The target is a TetR family transcriptional regulator from Gallaecimonas pentaromativorans.

Target sequence: MKVTRAEAQANHERVLESASQLFRQWGFDGVSVNALMQSAGLTRGGFYGHFESKQQLVIQSLQLMLEENDLQWQLLAKQGLPSLVNYYLSPDHRDTPQQGCMLAALNADISRQQPAVKGLFNSGVSNLMTLLASCAPGGTEQEQKNNATVWLCILVGALSLSRAVADEQLAEYICQQAIGSILQSK

Starting minibinder: NKKVKTVISIIITLIYLIKALIKEKKKAKKGNTKKITRKIRILKRLLKRAIHQLKKLIKKMKQ

Predicted structure:
Amino acid sequence: MKVTRAEAQANHERVLESASQLFRQWGFDGVSVNALMQSAGLTRGGFYGHFESKQQLVIQSLQLMLEENDLQWQLLAKQGLPSLVNYYLSPDHRDTPQQGCMLAALNADISRQQPAVKGLFNSGVSNLMTLLASCAPGGTEQEQKNNATVWLCILVGALSLSRAVADEQLAEYICQQAIGSILQSK
Amino acid sequence: NKKVKTVISIIITLIYLIKALIKEKKKAKKGNTKKITRKIRILKRLLKRAIHQLKKLIKKMKQ
Repeated sequence: MKVTRAEAQANHERVLESASQLFRQWGFDGVSVNALMQSAGLTRGGFYGHFESKQQLVIQSLQLMLEENDLQWQLLAKQGLPSLVNYYLSPDHRDTPQQGCMLAALNADISRQQPAVKGLFNSGVSNLMTLLASCAPGGTEQEQKNNATVWLCILVGALSLSRAVADEQLAEYICQQAIGSILQSK
Repeated sequence: NKKVKTVISIIITLIYLIKALIKEKKKAKKGNTKKITRKIRILKRLLKRAIHQLKKLIKKMKQ
């Protein structure tokens, strides 16, 4: 049976939402079209009714992930730098990549993508650097930007490493050292 | 507890933002609501996650 235009749009959004979570958990290559459509509650045969290609899906899901990520970081930044850093490197965030920051979950996957995907990511990284610079106490605008860049690298790197190690004590040590480094510096 | 205070503050902010966007959506011309609707959906997902996190923190405090 043919779906309405409104139902088709709602199904499209459900696929994007499912893709955003699955991609953060398994990477772009780790998610099959069949698994994605099942997760969205749709049939596999309907994929090409919603998307021209997996590449289109990746681009659209990335746009959704970046919008979500920007809002989540803005909420954290309003709480101040210490709260932001402790939240970002918390065990809850470490253990739930599918619901967390897409930078930590997907930066390596994105590095292997086409220029259009990298362009979207570039804009997202730039926005976060600006946001974190607004949290930097004192100094010139350039010093604030420099600090924010280092903090972003530390946050993303520590989260990524902590997810990859098997030893929970090592994961916690990595995160605590990163927290201390950022909060002791400013 | 600072973690609980942070999560509660996030929840309150999310509720305020969602209410404001719903009001804005009602004022918008038909056909101009797609971006507002997507933002509401995103914020609702973030709210759900924050509520879940708060429940876990409270359970942990009770043991």

All structures and outcomes here are computed predictions about the binding interface, not measurements.

## Variant 1: L46R

The starting binder is the first incumbent, the design to beat. Its Leu46, on helix 2, rests against the target's Gln72. What does L46R do?

Prediction: The swap is expected to hurt badly. The variant cannot be placed reliably on the target, so its contacts are unknown. A long, charged side chain probably fits poorly here.

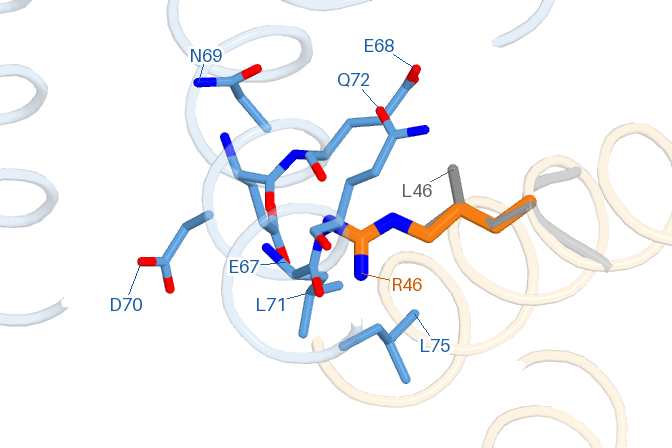
L46R, laid onto the incumbent's pose near target Glu68, Leu71, Gln72 and Leu75, with the old side chain gray, the new one orange and target residues blue. These views use one predicted model apiece and draw its polar contacts as dashes; the description keeps to bonds found in a majority of the models.

## Variant 2: R49S

Arg49, on binder helix 2, forms a salt bridge with target Glu68, lies against Gln99 and hydrogen-bonds to its backbone. It also sits near the target's like-charged Arg24. How does R49S fare?

Prediction: It is expected to hurt. Serine keeps only a hydrogen bond to Gln99. Losing the salt bridge and packing probably outweighs any relief from repulsion.

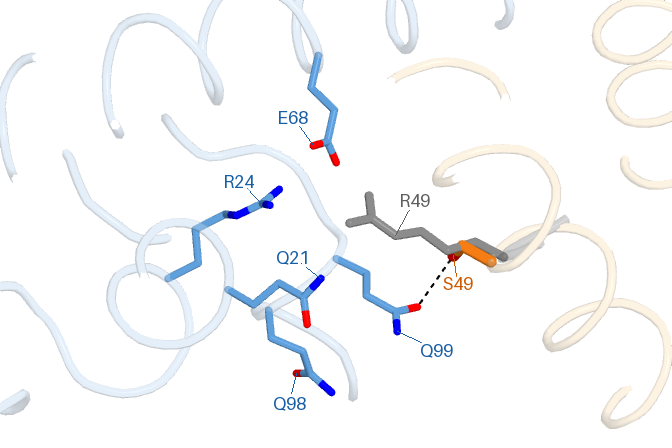
R49S beside target Arg24, Glu68 and Gln99.

## Variant 3: T6L

On binder helix 1, Thr6 touches target Gln79. What happens with the more hydrophobic T6L?

Prediction: Little change is expected, and the incumbent stays. Leucine still meets Gln79, apparently an adequate substitute, although binder Gln53 loses its packing against target Tyr87 and binder Lys56 its salt bridge to Asp92.

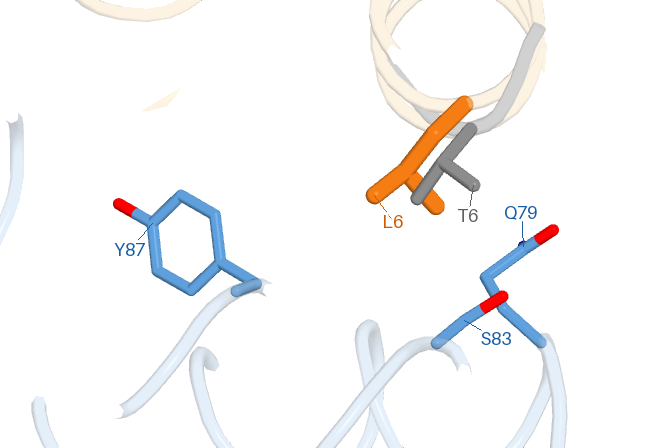
T6L beside target Gln79, Ser83 and Tyr87.

## Variant 4: K2L

Lys2, at the start of binder helix 1, has no lasting contact with the target. Does K2L matter?

Prediction: This swap is expected to help, and it joins the incumbent. Leu2 settles against target Tyr87, and the backbone of binder Asn1 hydrogen-bonds to target Asn86, while binder Leu43 leaves target Leu71. Leucine probably extends the interface because its hydrocarbon side chain suits the aromatic ring.

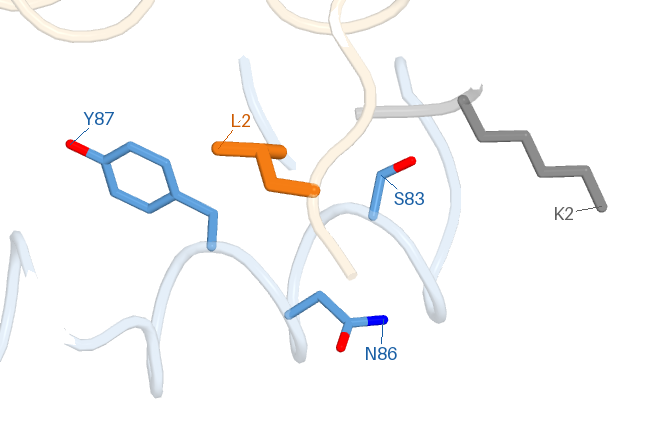
K2L near target Ser83, Asn86 and Tyr87, with the old binder laid onto the new pose.

## Variant 5: T6Q

Binder Thr6 now hydrogen-bonds to target Ser83 as well as touching Gln79. What comes of T6Q, which is longer but still polar?

Prediction: It is expected to hurt greatly. Glutamine keeps both contacts, but the binder's Asn1 and Leu2 lose their hold on target Asn86 and Tyr87. Accommodating glutamine may displace the helix tip.

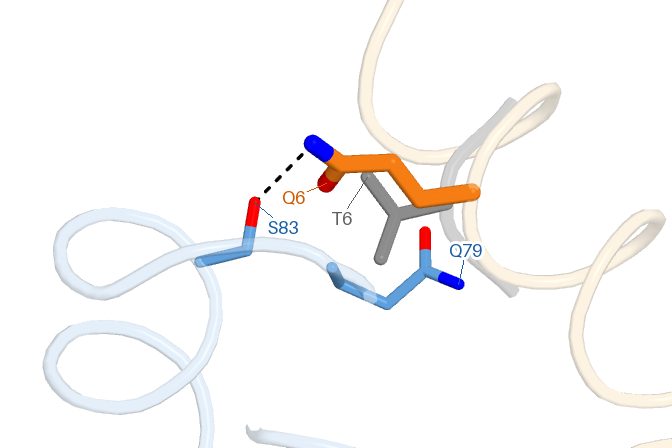
T6Q beside target Gln79 and Ser83.

## Variant 6: L14A

Leu14, on binder helix 1, leans on target Leu75. What does trimming it with L14A do?

Prediction: The trim is expected to help and is carried forward. Alanine still reaches Leu75, and the smaller side chain may let the helices seat differently. Binder Thr13 gains contact with target Lys78 and binder Arg38 with Glu67, while binder Arg41 takes over Arg38's salt bridge to target Glu13. Binder Thr6 lets go of Gln79 and Ser83.

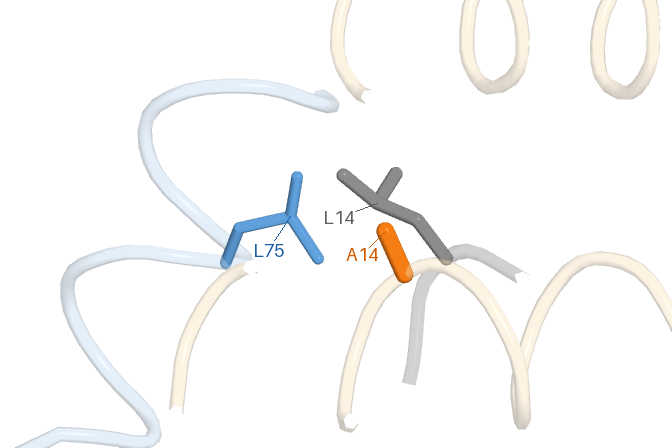
L14A beside target Leu75.

## Variant 7: L46R

In this incumbent, Leu46 nestles among target Glu68, Leu71, Gln72 and Leu75. How does L46R fare in this setting?

Prediction: Again it is expected to hurt severely. Arginine touches Gln72 and hydrogen-bonds to target Tyr87, but gives up the rest. The new bond seems a poor trade for hydrophobic packing.

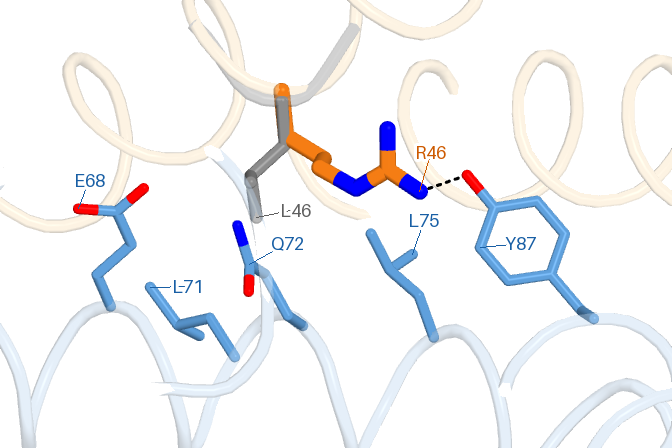
L46R among target Glu68, Leu71, Gln72, Leu75 and Tyr87.

## Variant 8: I42V

Ile42, on binder helix 2, contacts target Leu64, Glu67, Glu68 and Leu71. What follows when I42V removes a single carbon?

Prediction: The swap is expected to hurt. Valine keeps Glu68 and Leu71 but misses Leu64 and Glu67, suggesting that isoleucine's reach is useful.

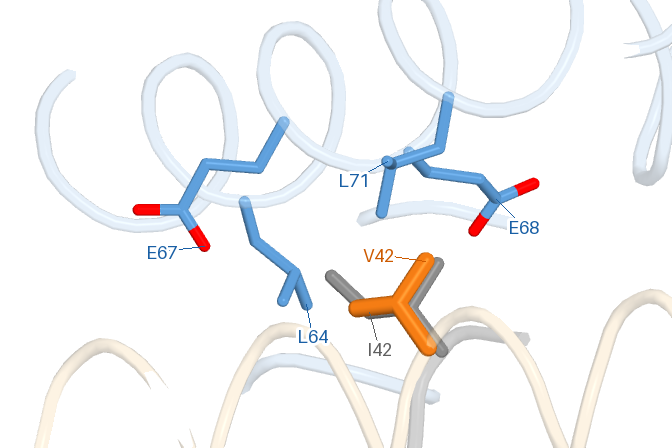
I42V among target Leu64, Glu67, Glu68 and Leu71.

## Variant 9: L17W, I42A, L46I, Q53A

Binder Ile42 and Leu46 cover the target patch from Leu64 to Leu75, which Leu17 on helix 1 only grazes. Binder Gln53 lies against target Tyr87 and hydrogen-bonds to it and Asp92. What do L17W, I42A, L46I and Q53A do together?

Prediction: They are expected to make little net difference, and none is kept. Trp17 spreads over target Gln74, Leu75 and Lys78, and Ile46 retains leucine's partners. Ala42 reaches only Glu68, Ala53 has no steady partner, and other contacts shift. Tryptophan's broad surface may offset the losses, but the effects cannot be separated.

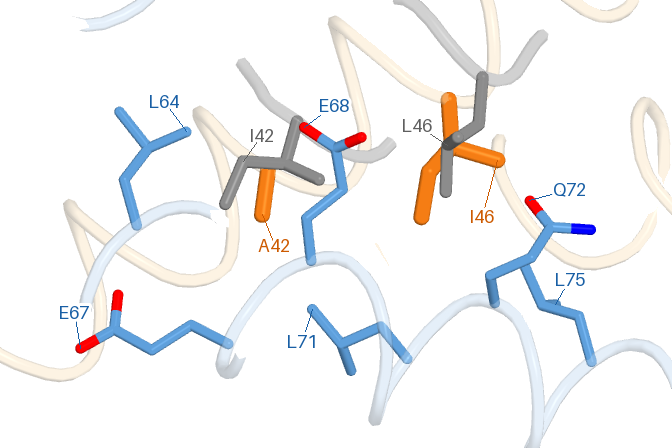
L46I and I42A among target Leu64, Glu68, Leu71, Gln72 and Leu75.

## Variant 10: K60R

Lys60, near the end of binder helix 2, makes no consistent target contact. What does K60R bring?

Prediction: No real change is expected, so lysine stays. Arg60 forms a salt bridge with target Asp92, but binder Gln53 loses its hydrogen bond to that residue, perhaps an even exchange.

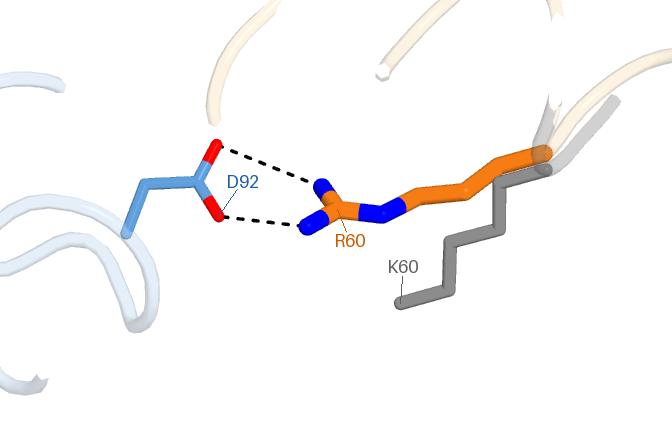
K60R beside target Asp92.

## Variant 11: L2I

Binder Leu2 rests on target Tyr87. How does its isomer compare, in L2I?

Prediction: The two are expected to perform alike, and Leu2 remains. Isoleucine touches target Ser90 and Asp92 as well as Tyr87, but these polar neighbours probably offer a hydrophobic side chain little.

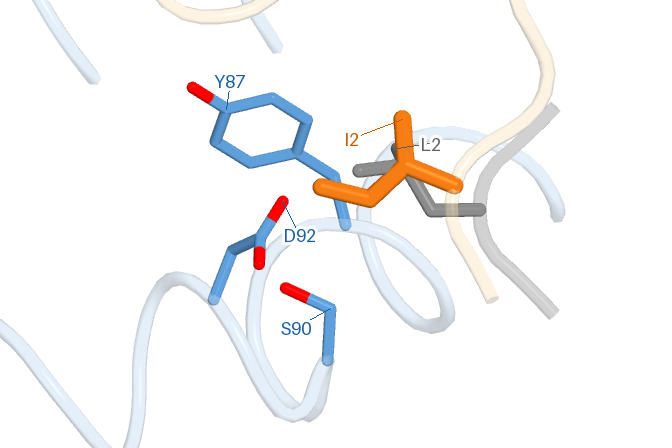
L2I beside target Tyr87, Ser90 and Asp92.

## Variant 12: I10A

Ile10, on binder helix 1, sits against target Gln79 and Tyr87. What is the effect of I10A?

Prediction: This trim is expected to hurt. Alanine loses both partners and merely brushes target Leu75. Binder Leu2 and Thr6 gain contacts while Lys39 and Gln53 lose some. Alanine is probably too small to fill this space.

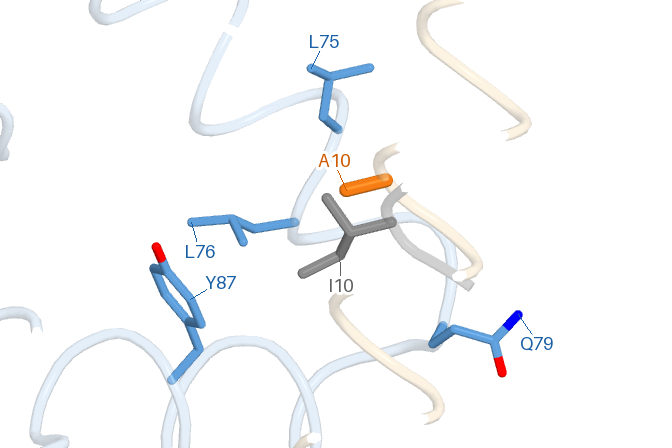
I10A near target Leu75, Leu76, Gln79 and Tyr87.

## Variant 13: R41E

Arg41, on binder helix 2, forms salt bridges with target Glu13 and Glu17. What happens when R41E reverses its charge?

Prediction: The reversal is expected to be roughly neutral and is not adopted. Glu41 has no stable target contact. The contacts do not explain why losing the bridges costs so little.

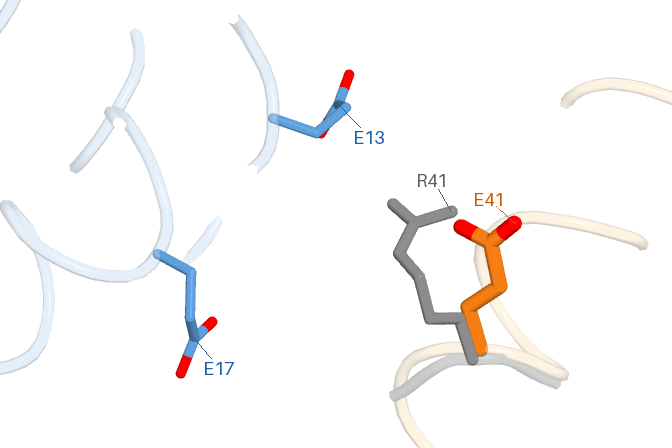
R41E near target Glu13 and Glu17.

## Variant 14: N1S, K3M, S9G, I10V

Binder Asn1 skims target Asn86, Glu172 and Gln176. On helix 1, Lys3 has no steady partner, Ser9 hydrogen-bonds to target Gln79, and Ile10 touches Gln79 and Tyr87. How do N1S, K3M, S9G and I10V fare together?

Prediction: The set is expected to help, and this variant becomes the incumbent. Ser1 is free, Met3 lies on Tyr87, Gly9 bonds to Gln79 through its backbone, and Val10 meets target Leu75. Binder Leu2 gains target Asn86, and Thr6 regains Gln79 and Ser83. Hydrophobic cover for Tyr87 and Leu75 may seat the helix better, though no single swap can be credited.

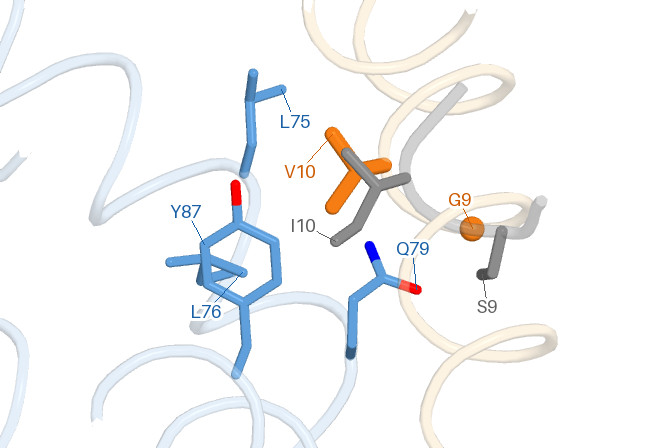
I10V and S9G near target Leu75, Leu76, Gln79 and Tyr87.

## Variant 15: T13A, L21A, R49N, K62A

Binder Thr13 touches target Leu75 and Lys78 and hydrogen-bonds to Gln79, while binder Arg49 still engages Glu68 and Gln99. The binder's Leu21 and Lys62 lack steady target contacts. What results from T13A, L21A, R49N and K62A?

Prediction: The variant is expected to roughly match the incumbent, which stays. Ala13 only grazes threonine's partners, and Ala21 and Ala62 remain unengaged. Asn49 loses the salt bridge but, unlike serine, stays packed against Gln99. That may soften the loss, although the accompanying swaps and shifted contacts at binder Arg38 and Arg41 blur the comparison.

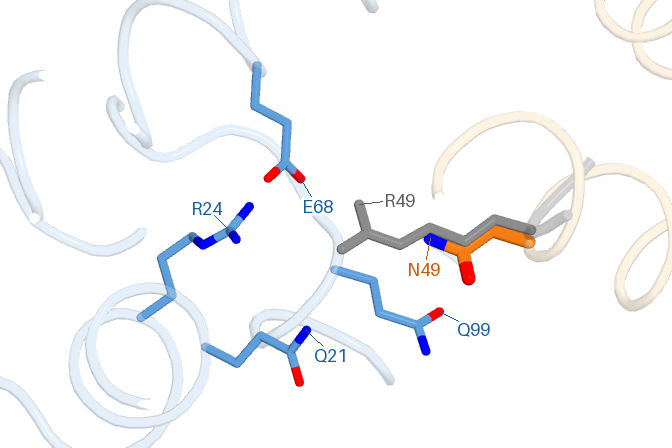
R49N beside target Arg24, Glu68 and Gln99.

## What this target wants

The best design is variant 14, which carries N1S, K2L, K3M, S9G, I10V and L14A and is predicted to be far better than the start.

Final sequence: SLMVKTVIGVIITAIYLIKALIKEKKKAKKGNTKKITRKIRILKRLLKRAIHQLKKLIKKMKQ

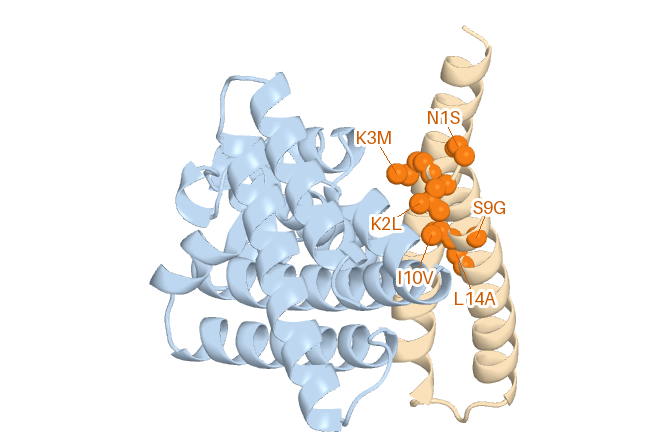
The final complex, with the target pale blue, the binder pale orange and side chains that differ from the start as orange spheres.

On binder helix 2, the predictions favor substantial hydrophobic side chains, Ile42 and Leu46, against the target's Leu64, Leu71 and Leu75 patch. They also prefer arginine to serine at 49, facing target Glu68 and Gln99. Salt bridges from binder positions 41 and 60 appear to matter little.

On helix 1, they favor leucine or isoleucine at 2, near target Asn86 and Tyr87, and a small alanine at 14, against Leu75. Binder Ser1, Met3, Gly9 and Val10 are favored as a group, with Thr6 retained beside target Gln79 and Ser83.

They argue most strongly against arginine at binder position 46 and glutamine at 6, and also against I10A, I42V or R49S made alone.